Designing a minibinder against a 5'-deoxynucleotidase

Target, a 5'-deoxynucleotidase: MDYKVFIEFLNKIEKLKCNTRHSWTSSGRRESVAEHSWRLAVMAMLCADEYPDLDINKLIKMCLIHDIGEAVTGDVPSFWKNEEHEKDEAKAIEELLSTLPKDTKDEFARLFAEMNDLATDEAKLFKALDNMEAVLSHNEADISTWIPMEYEENLVYGQNNCEWSDWTRGLREQLKKDSIEKLKHPSQSPKGDSSPVGRALDSGLYCEKMI

Starting binder, 73 residues: GSEDYDEEDKRVFRRVALKAIEETIEYIESGEFPERYVKLNMKTIERLLRYGGLTDEEIEEYLEIIERALARQ

Folding the sequences together gives this model.
């Protein structure tokens, strides 16, 4: 590969280190897109012995490259993502790959096609691990960083994709248990009569079992 | 099963649902709150209340608190 082509591609994907996700590290900073992809690849390495018949090198490549389009688009959290965001990301990936030599471009294109088709066991494992990395990351963040949607989302996100294998189903269930345990270190009890909820409950909507 | 949480878990879901209601109302009262975000929060609150063992009627009573906050804006 020409050195300039090599460096120019790396310059474009450097944005993965700059662009952040809707997730916080335990140190309190926002996680980068690159950090998600890195830890996802480590997860693939750690589970290799559970899947001795899979092409683990291909799985690791999938993990490392899957979000390179976010160097252009930035990250959109799953609960905001729509059809237009998906089109923009697909276009960004195509544009990034167009700068690469044919053999490298074709390899990357085959990996993206396999991930999108979700038909091979490697693609299914990738998808399950990708969903679970996000859940794990939120379990590690301080509960104060969670928005209301995340109180429920962290219990169910990716469950469907984790059903394809007994091992991924079991791991997803453990992450759910950890999420529930995290919620047991509670936010405050409902505020009294001065809070918005307290004022509304004084109107006769109060339910003893909520307390 | 996912529908058969124990009483401790149900209590957790009810407490977290009430916190989510309070946070949603605070967002609405801030004046710069996308309607889509409120609707997503209401779906979450409905699910958490159901995990906490509330009936459809009880859930609707709690969701009405948010609807009234929206109407005041």
């Amino acid at each position: 590969m020409d050195y300039k082509v090599f460096i120019e591609f790396l310059n474009k994907i450097e944005k993965l280190k700059c662009n952040t996700r809707h997730s916080w590290t335990s140190s309190g900073r926002r996680e980068s897109v690159a950090e998600h992809s890195w830890r996802l690849a480590v997860m693939a390495m750690l589970c290799a012995d559970e899947y001795p018949d899979l092409d683990i090198n291909k799985l690791i490549k999938m993990c490392l490259i899957h979000d390179i389009g976010e160097a252009v688009t930035g990250d959109v959290p799953s609960f905001w993502k729509n059809e237009e965001h998906e089109k923009d990301e697909a276009k960004a990936i195509e544009e990034l790959l167009s700068t690469l030599p044919k053999d490298t471009k074709d390899e990357f294109a085959r990996l993206f096609a396999e991930m999108n088709d979700l038909a091979t066991d490697e693609a299914k494992l990738f998808k399950a691990l990708d969903n679970m990395e996000a859940v794990l990351s939120h379990n590690e963040a301080d509960i104060s960083t969670w928005i209301p949607m995340e109180y429920e989302e962290n219990l169910v996100y990716g469950q469907n994709n984790c059903e394809w294998s007994d091992w991924t189903r079991g791991l997803r269930e453990q992450l759910k248990k950890d999420s529930i345990e995290k919620l047991k270190h509670p936010s405050q009890s409902p505020k009294g009569d001065s809070s918005p909820v307290g004022r509304a409950l004084d109107s006769g909507l109060y339910c003893e079992k909520m307390i | 099963g996912s529908e058969d949480y124990d009483e401790e878990d149900k209590r957790v879901f009810r407490r977290v649902a009430l916190k989510a209601i309070e946070e949603t109302i605070e967002y609405i009262e801030s004046g710069e709150f996308p309607e889509r975000y409120v609707k997503l929060n209401m779906k979450t609150i409905e699910r958490l209340l159901r995990y906490g063992g509330l009936t459809d009627e009880e859930i609707e009573e709690y969701l009405e608190i948010i609807e009234r906050a929206l109407a005041r804006q």

The site is largely helical. The binder's first helix lies against target Pro148, Tyr151, Leu155, Ile180 and Leu183, and forms salt bridges to Lys184. Its second helix meets target Trp80, Met149 and Glu152. Below, residues numbered up to 73 belong to the binder, and all higher numbers to the target.

All structures and outcomes here are computed, with predicted complexes judged at their interface and nothing measured. Each round mutates the incumbent, the best design so far, and is compared with it.

1. F13L/Y27I is evaluated for its effect on binding, and the predicted call is neutral. In the first helix, Phe13 rests on target Leu155 and Ile180, whereas the smaller leucine only grazes Leu155. Ile27 loses the tyrosine's contact with Pro148. Binder Tyr5 and Asp9 move against Ile180, which may compensate. The starting design remains the incumbent.

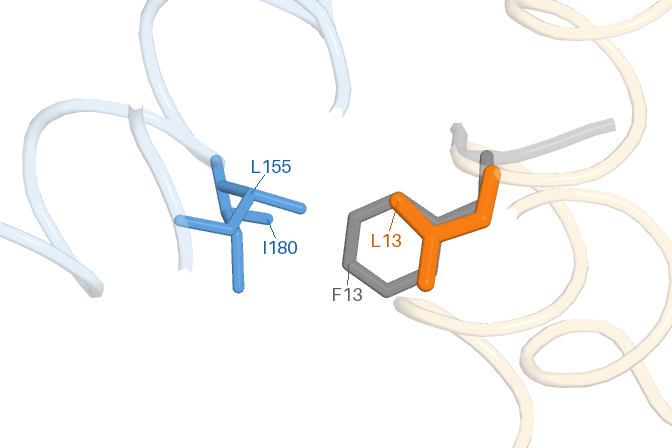
F13L beside target Leu155 and Ile180, with the old side chain gray, the new one orange and target residues blue. Only one of the repeated predictions is pictured each time, with dashes for its possible hydrogen bonds; only those that persist from model to model count as bonds in the text.

2. According to the prediction, F33V/R36W makes the binder worse at holding the target. Loop position 33 has no lasting target contact before or after, and Trp36 in the second helix leans on target Trp80 as arginine does. Elsewhere, binder Leu49 leaves Met210 and Gly53 loses a backbone hydrogen bond to Lys209. The contacts do not single out a cause, and both mutations are dropped.

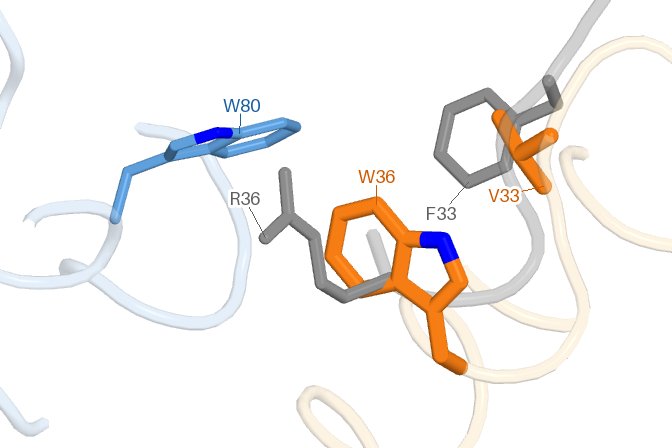
R36W and F33V, shown with target Trp80.

3. For Y62F/R68Y, we'd expect binding on par with the incumbent's. In the third helix, Phe62 keeps target Met210 and adds Tyr206, while Tyr68 gives up arginine's faint touch on Leu205. The same Leu49 and Gly53 contacts vanish as in round 2, so they seem a poor explanation for that result. The incumbent stays.

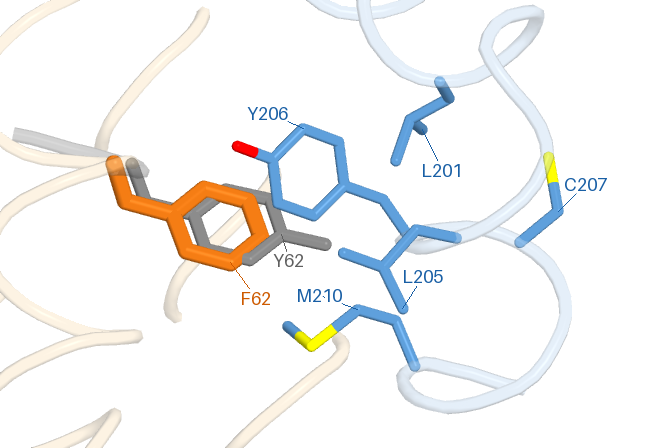
Y62F among target Leu205, Tyr206 and Met210.

4. Here L40F/I65V lowers predicted binding. Phe40 in the second helix retains target Met149 and reaches Trp80, but the shorter Val65 nearly loses Ala200. Either the bulkier ring or the loosened third-helix contact could be responsible. Neither mutation is kept.

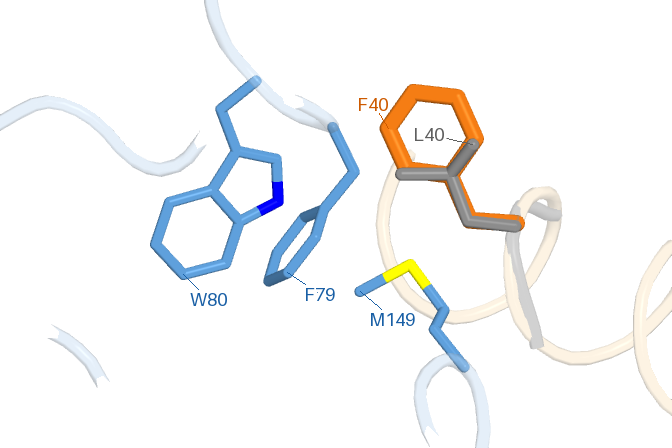
L40F next to target Phe79, Trp80 and Met149.

5. T44A/R47G is assessed, and the computed call is favorable. Ala44 keeps threonine's contact with target Met149 and adds Glu152, while Gly47 surrenders arginine's salt bridge to Glu152. Binder Ala20 now meets Pro148, and Arg36 hydrogen-bonds to the backbone of Phe79. Smaller side chains may let the second helix settle more comfortably, and an exposed salt bridge can be worth little because water competes for both charges. The pair shares the credit, and this variant becomes the incumbent.

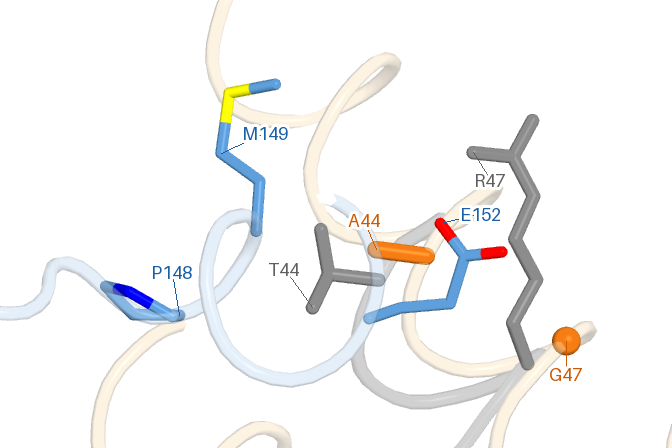
T44A and R47G facing target Pro148, Met149 and Glu152.

6. The prediction says R15K/L40F weakens the binder's hold. Lys15 in the first helix loses arginine's light contact with target Met210. Phe40 keeps Met149 but trades Phe79 for Trp80, and binder Asp9 loses its salt bridge to Lys184. L40F has now fared worse with two different partners, suggesting that a rigid ring fits here less well than leucine, though it is never tested alone. The pair is discarded.

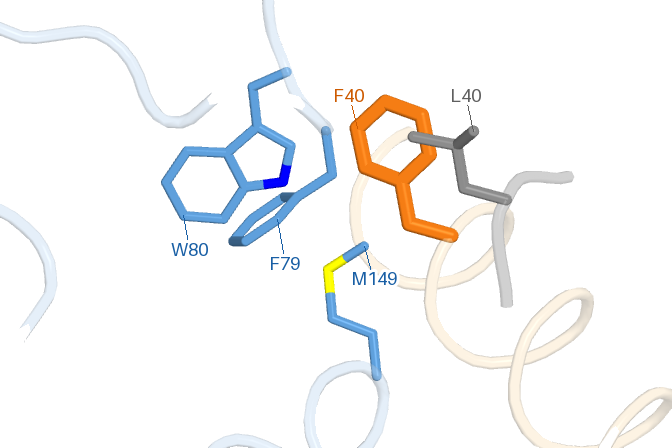
L40F with target Phe79, Trp80 and Met149.

7. For V16F/Y27I, we'd expect stronger binding than the incumbent's. Val16 touches target Tyr151 and Leu183; phenylalanine keeps both and extends to Ile143, plausibly filling a hydrophobic space that valine cannot span. Ile27 retains Pro148 and adds Pro196, although it finds no lasting contact in round 1. A mutation's contacts thus depend on its surroundings. Neither change is isolated, and both join T44A/R47G in the new incumbent.

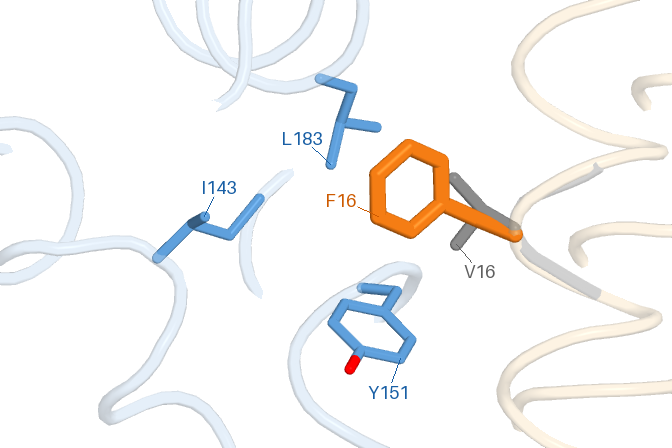
V16F beside target Ile143, Tyr151 and Leu183, with the old binder laid onto the new pose.

8. Here A20M/Y51R sharply lowers predicted binding. Tyr51 in the second helix hydrogen-bonds to target Glu152 and lies against it, Leu155 and Val156. Arginine offers only a salt bridge to Glu152, giving up the ring's nonpolar contacts. Met20 touches Pro148 and Tyr151 as alanine does, but binder Glu23 loses Tyr151 and Asn41 loses its packing on Pro148, perhaps because methionine crowds them. The incumbent stands.

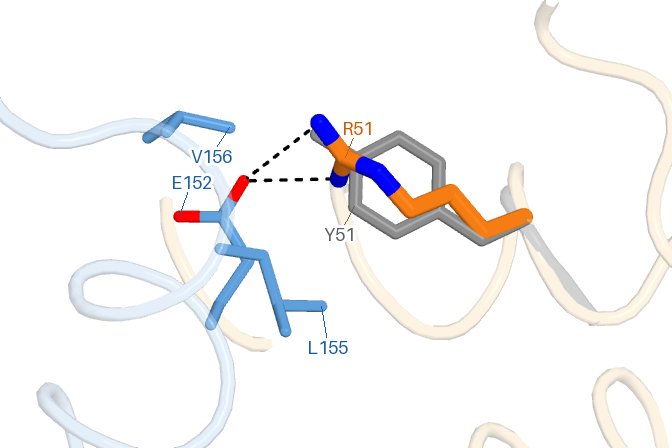
Y51R near target Glu152, Leu155 and Val156, with the old binder laid onto the new pose.

9. F16L/Y37Q is evaluated, and the predicted call is strongly unfavorable. Leu16 keeps target Tyr151 and Leu183 but falls short of Ile143. Tyr37 in the second helix spans Trp80, Ile147, Ala200 and Leu205, of which the polar glutamine retains only Trp80. The binder also shifts on the target. Removing both rings probably leaves too little hydrophobic support, and neither mutation is carried forward.

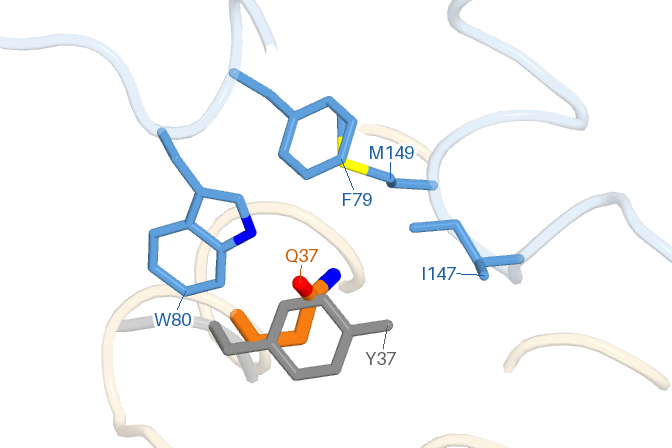
Y37Q near target Phe79, Trp80, Ile147 and Met149, with the old binder laid onto the new pose.

10. According to the prediction, F13W/N41L makes the binder far worse at holding the target. No reliable placement emerges, so the new contacts are unknown. In the incumbent, Phe13 sits among target Leu155, Ile180 and Leu183, while Asn41 touches Pro148 and hydrogen-bonds to the backbone of Met149. Tryptophan may be too large, and leucine's side chain cannot make that bond. The pair is dropped.

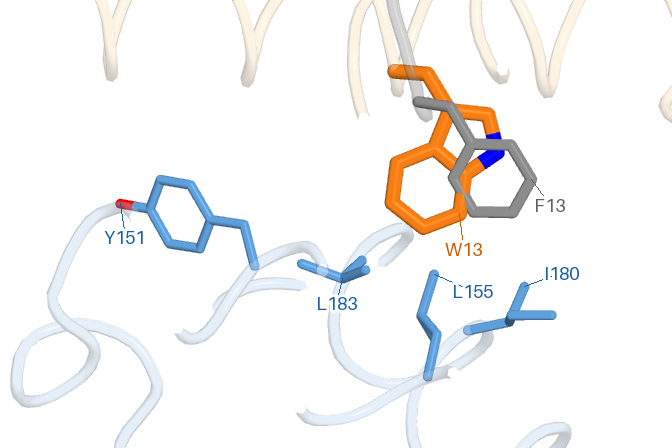
F13W with target Tyr151, Leu155, Ile180 and Leu183.

11. For D9E/Y37I, we'd expect binding to match the incumbent's. Glu9 in the first helix exchanges the salt bridge to target Lys184 for contact with Ile180. Ile37 keeps only Trp80, just as glutamine does in round 9. Tyrosine's wider reach therefore seems dispensable, and that earlier fall may reflect F16L or glutamine's polarity. The incumbent is unchanged.

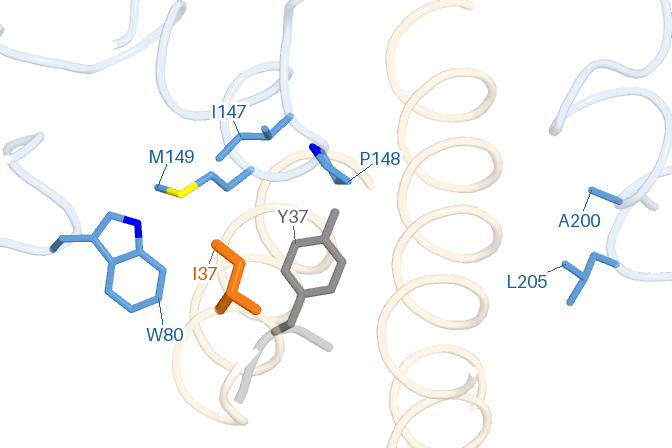
Y37I among target Trp80, Ile147, Ala200 and Leu205.

12. Here D9N/F13I greatly reduces predicted binding. Asn9 replaces the salt bridge to target Lys184 with a hydrogen bond and touches Ile180. Ile13 holds Leu155 but loses Ile180 and Leu183. Since round 11 tolerates losing that bridge, suspicion falls on position 13. Yet leucine there is tolerated in round 1, so isoleucine's branching near the backbone or the changed background may matter more than size. Both mutations are discarded.

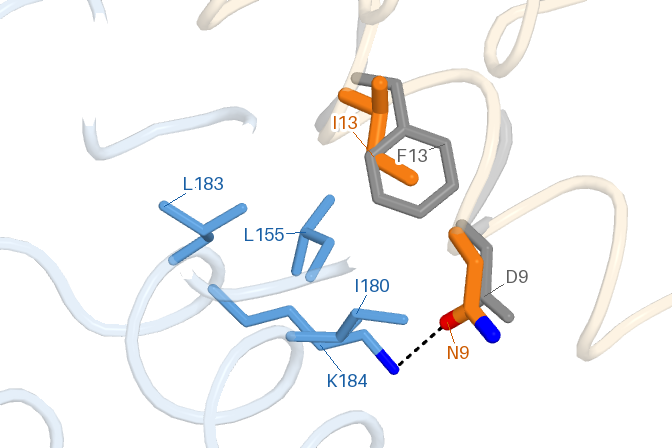
F13I and D9N beside target Leu155, Ile180, Leu183 and Lys184.

13. A20S/F33Y is assessed, and the computed call is neutral. Ser20 remains small, keeps target Pro148 and Tyr151, and adds a hydrogen bond to the Pro148 backbone. Phe33 by now rests on Val197, Ala200 and Leu201, while the more polar tyrosine makes no lasting contact. The gain and loss may cancel, or both may be minor. The incumbent stays.

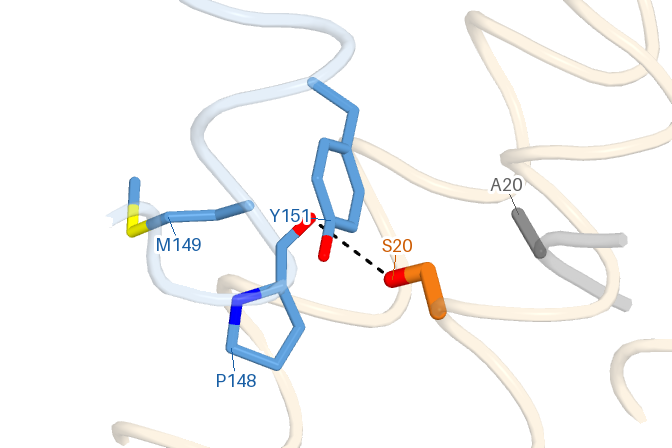
A20S next to target Pro148, Met149 and Tyr151.

14. The prediction says P34W/A44W leaves the binder much less able to hold the target. Loop residue Pro34 touches target Trp80 and Ala44 touches Met149, but the variant cannot be placed with confidence. Tryptophan may not fit where alanine sits, consistent with round 5, and removing proline could also reshape the loop. Neither mutation is kept.

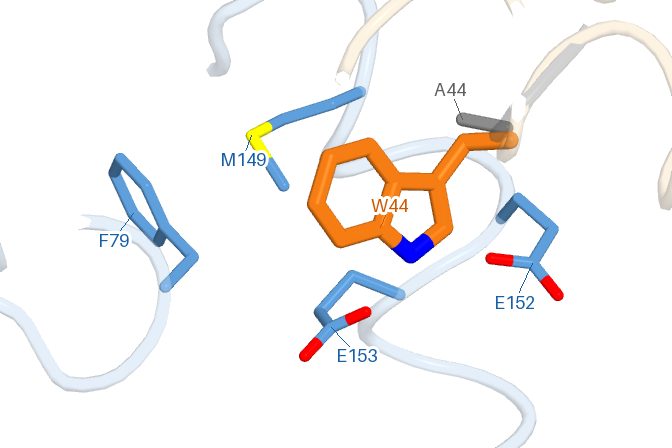
A44W near target Phe79, Met149, Glu152 and Glu153, with the variant laid onto the earlier design's pose.

15. For E8Q/L48M, we'd expect far weaker binding than the incumbent's. Gln8 in the first helix still touches target Lys184 but lacks the charge for a salt bridge. Met48 in the second helix meets Tyr151 and Glu152, as leucine does. The lost charge or methionine's flexibility may contribute, though such modest contact changes hardly explain so large a fall. The pair is dropped.

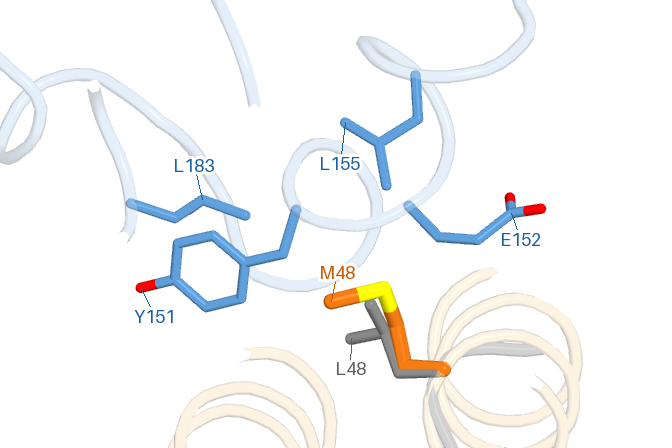
L48M among target Tyr151, Glu152, Leu155 and Leu183, with the old binder laid onto the new pose.

The best design is that of round 7, carrying V16F/Y27I/T44A/R47G. It is predicted to bind far better than the start, with a confidently modelled interface.

Final sequence: GSEDYDEEDKRVFRRFALKAIEETIEIIESGEFPERYVKLNMKAIEGLLRYGGLTDEEIEEYLEIIERALARQ

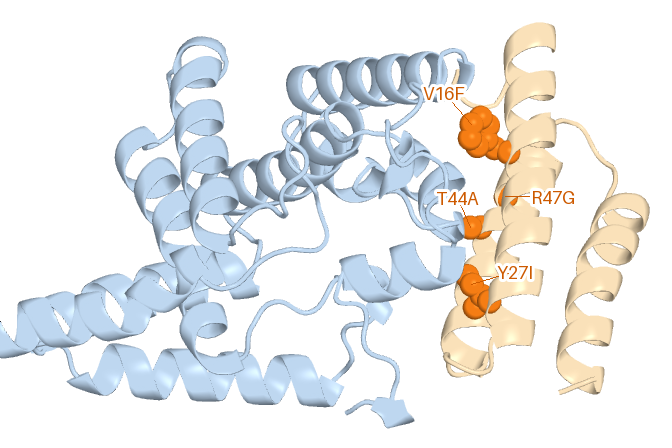
The final complex, with the target pale blue, the binder pale orange and side chains that differ from the start as orange spheres.

What does this target want? With the caveat that every mutation comes paired, the predictions favor hydrophobic cover from the binder's first helix: Phe13 against target Leu155, Ile180 and Leu183, Phe16 reaching Ile143 and Tyr151, and Ile27 on Pro148 and Pro196. They favor small residues at binder positions 20, 44 and 47, leucine at 40 and 48, and a nonpolar or aromatic side chain at 37 against target Trp80.

Among polar contacts, they favor keeping binder Glu8 paired with target Lys184, Asn41 bonded to the Met149 backbone, and Tyr51 both bonded to Glu152 and covering Leu155 and Val156. The salt bridges from binder positions 9 and 47 appear expendable. The predictions argue against tryptophan at 13 or 44, phenylalanine at 40, methionine at 20, isoleucine at 13, shrinking Phe16, and trading the ring of Tyr51 for a charge.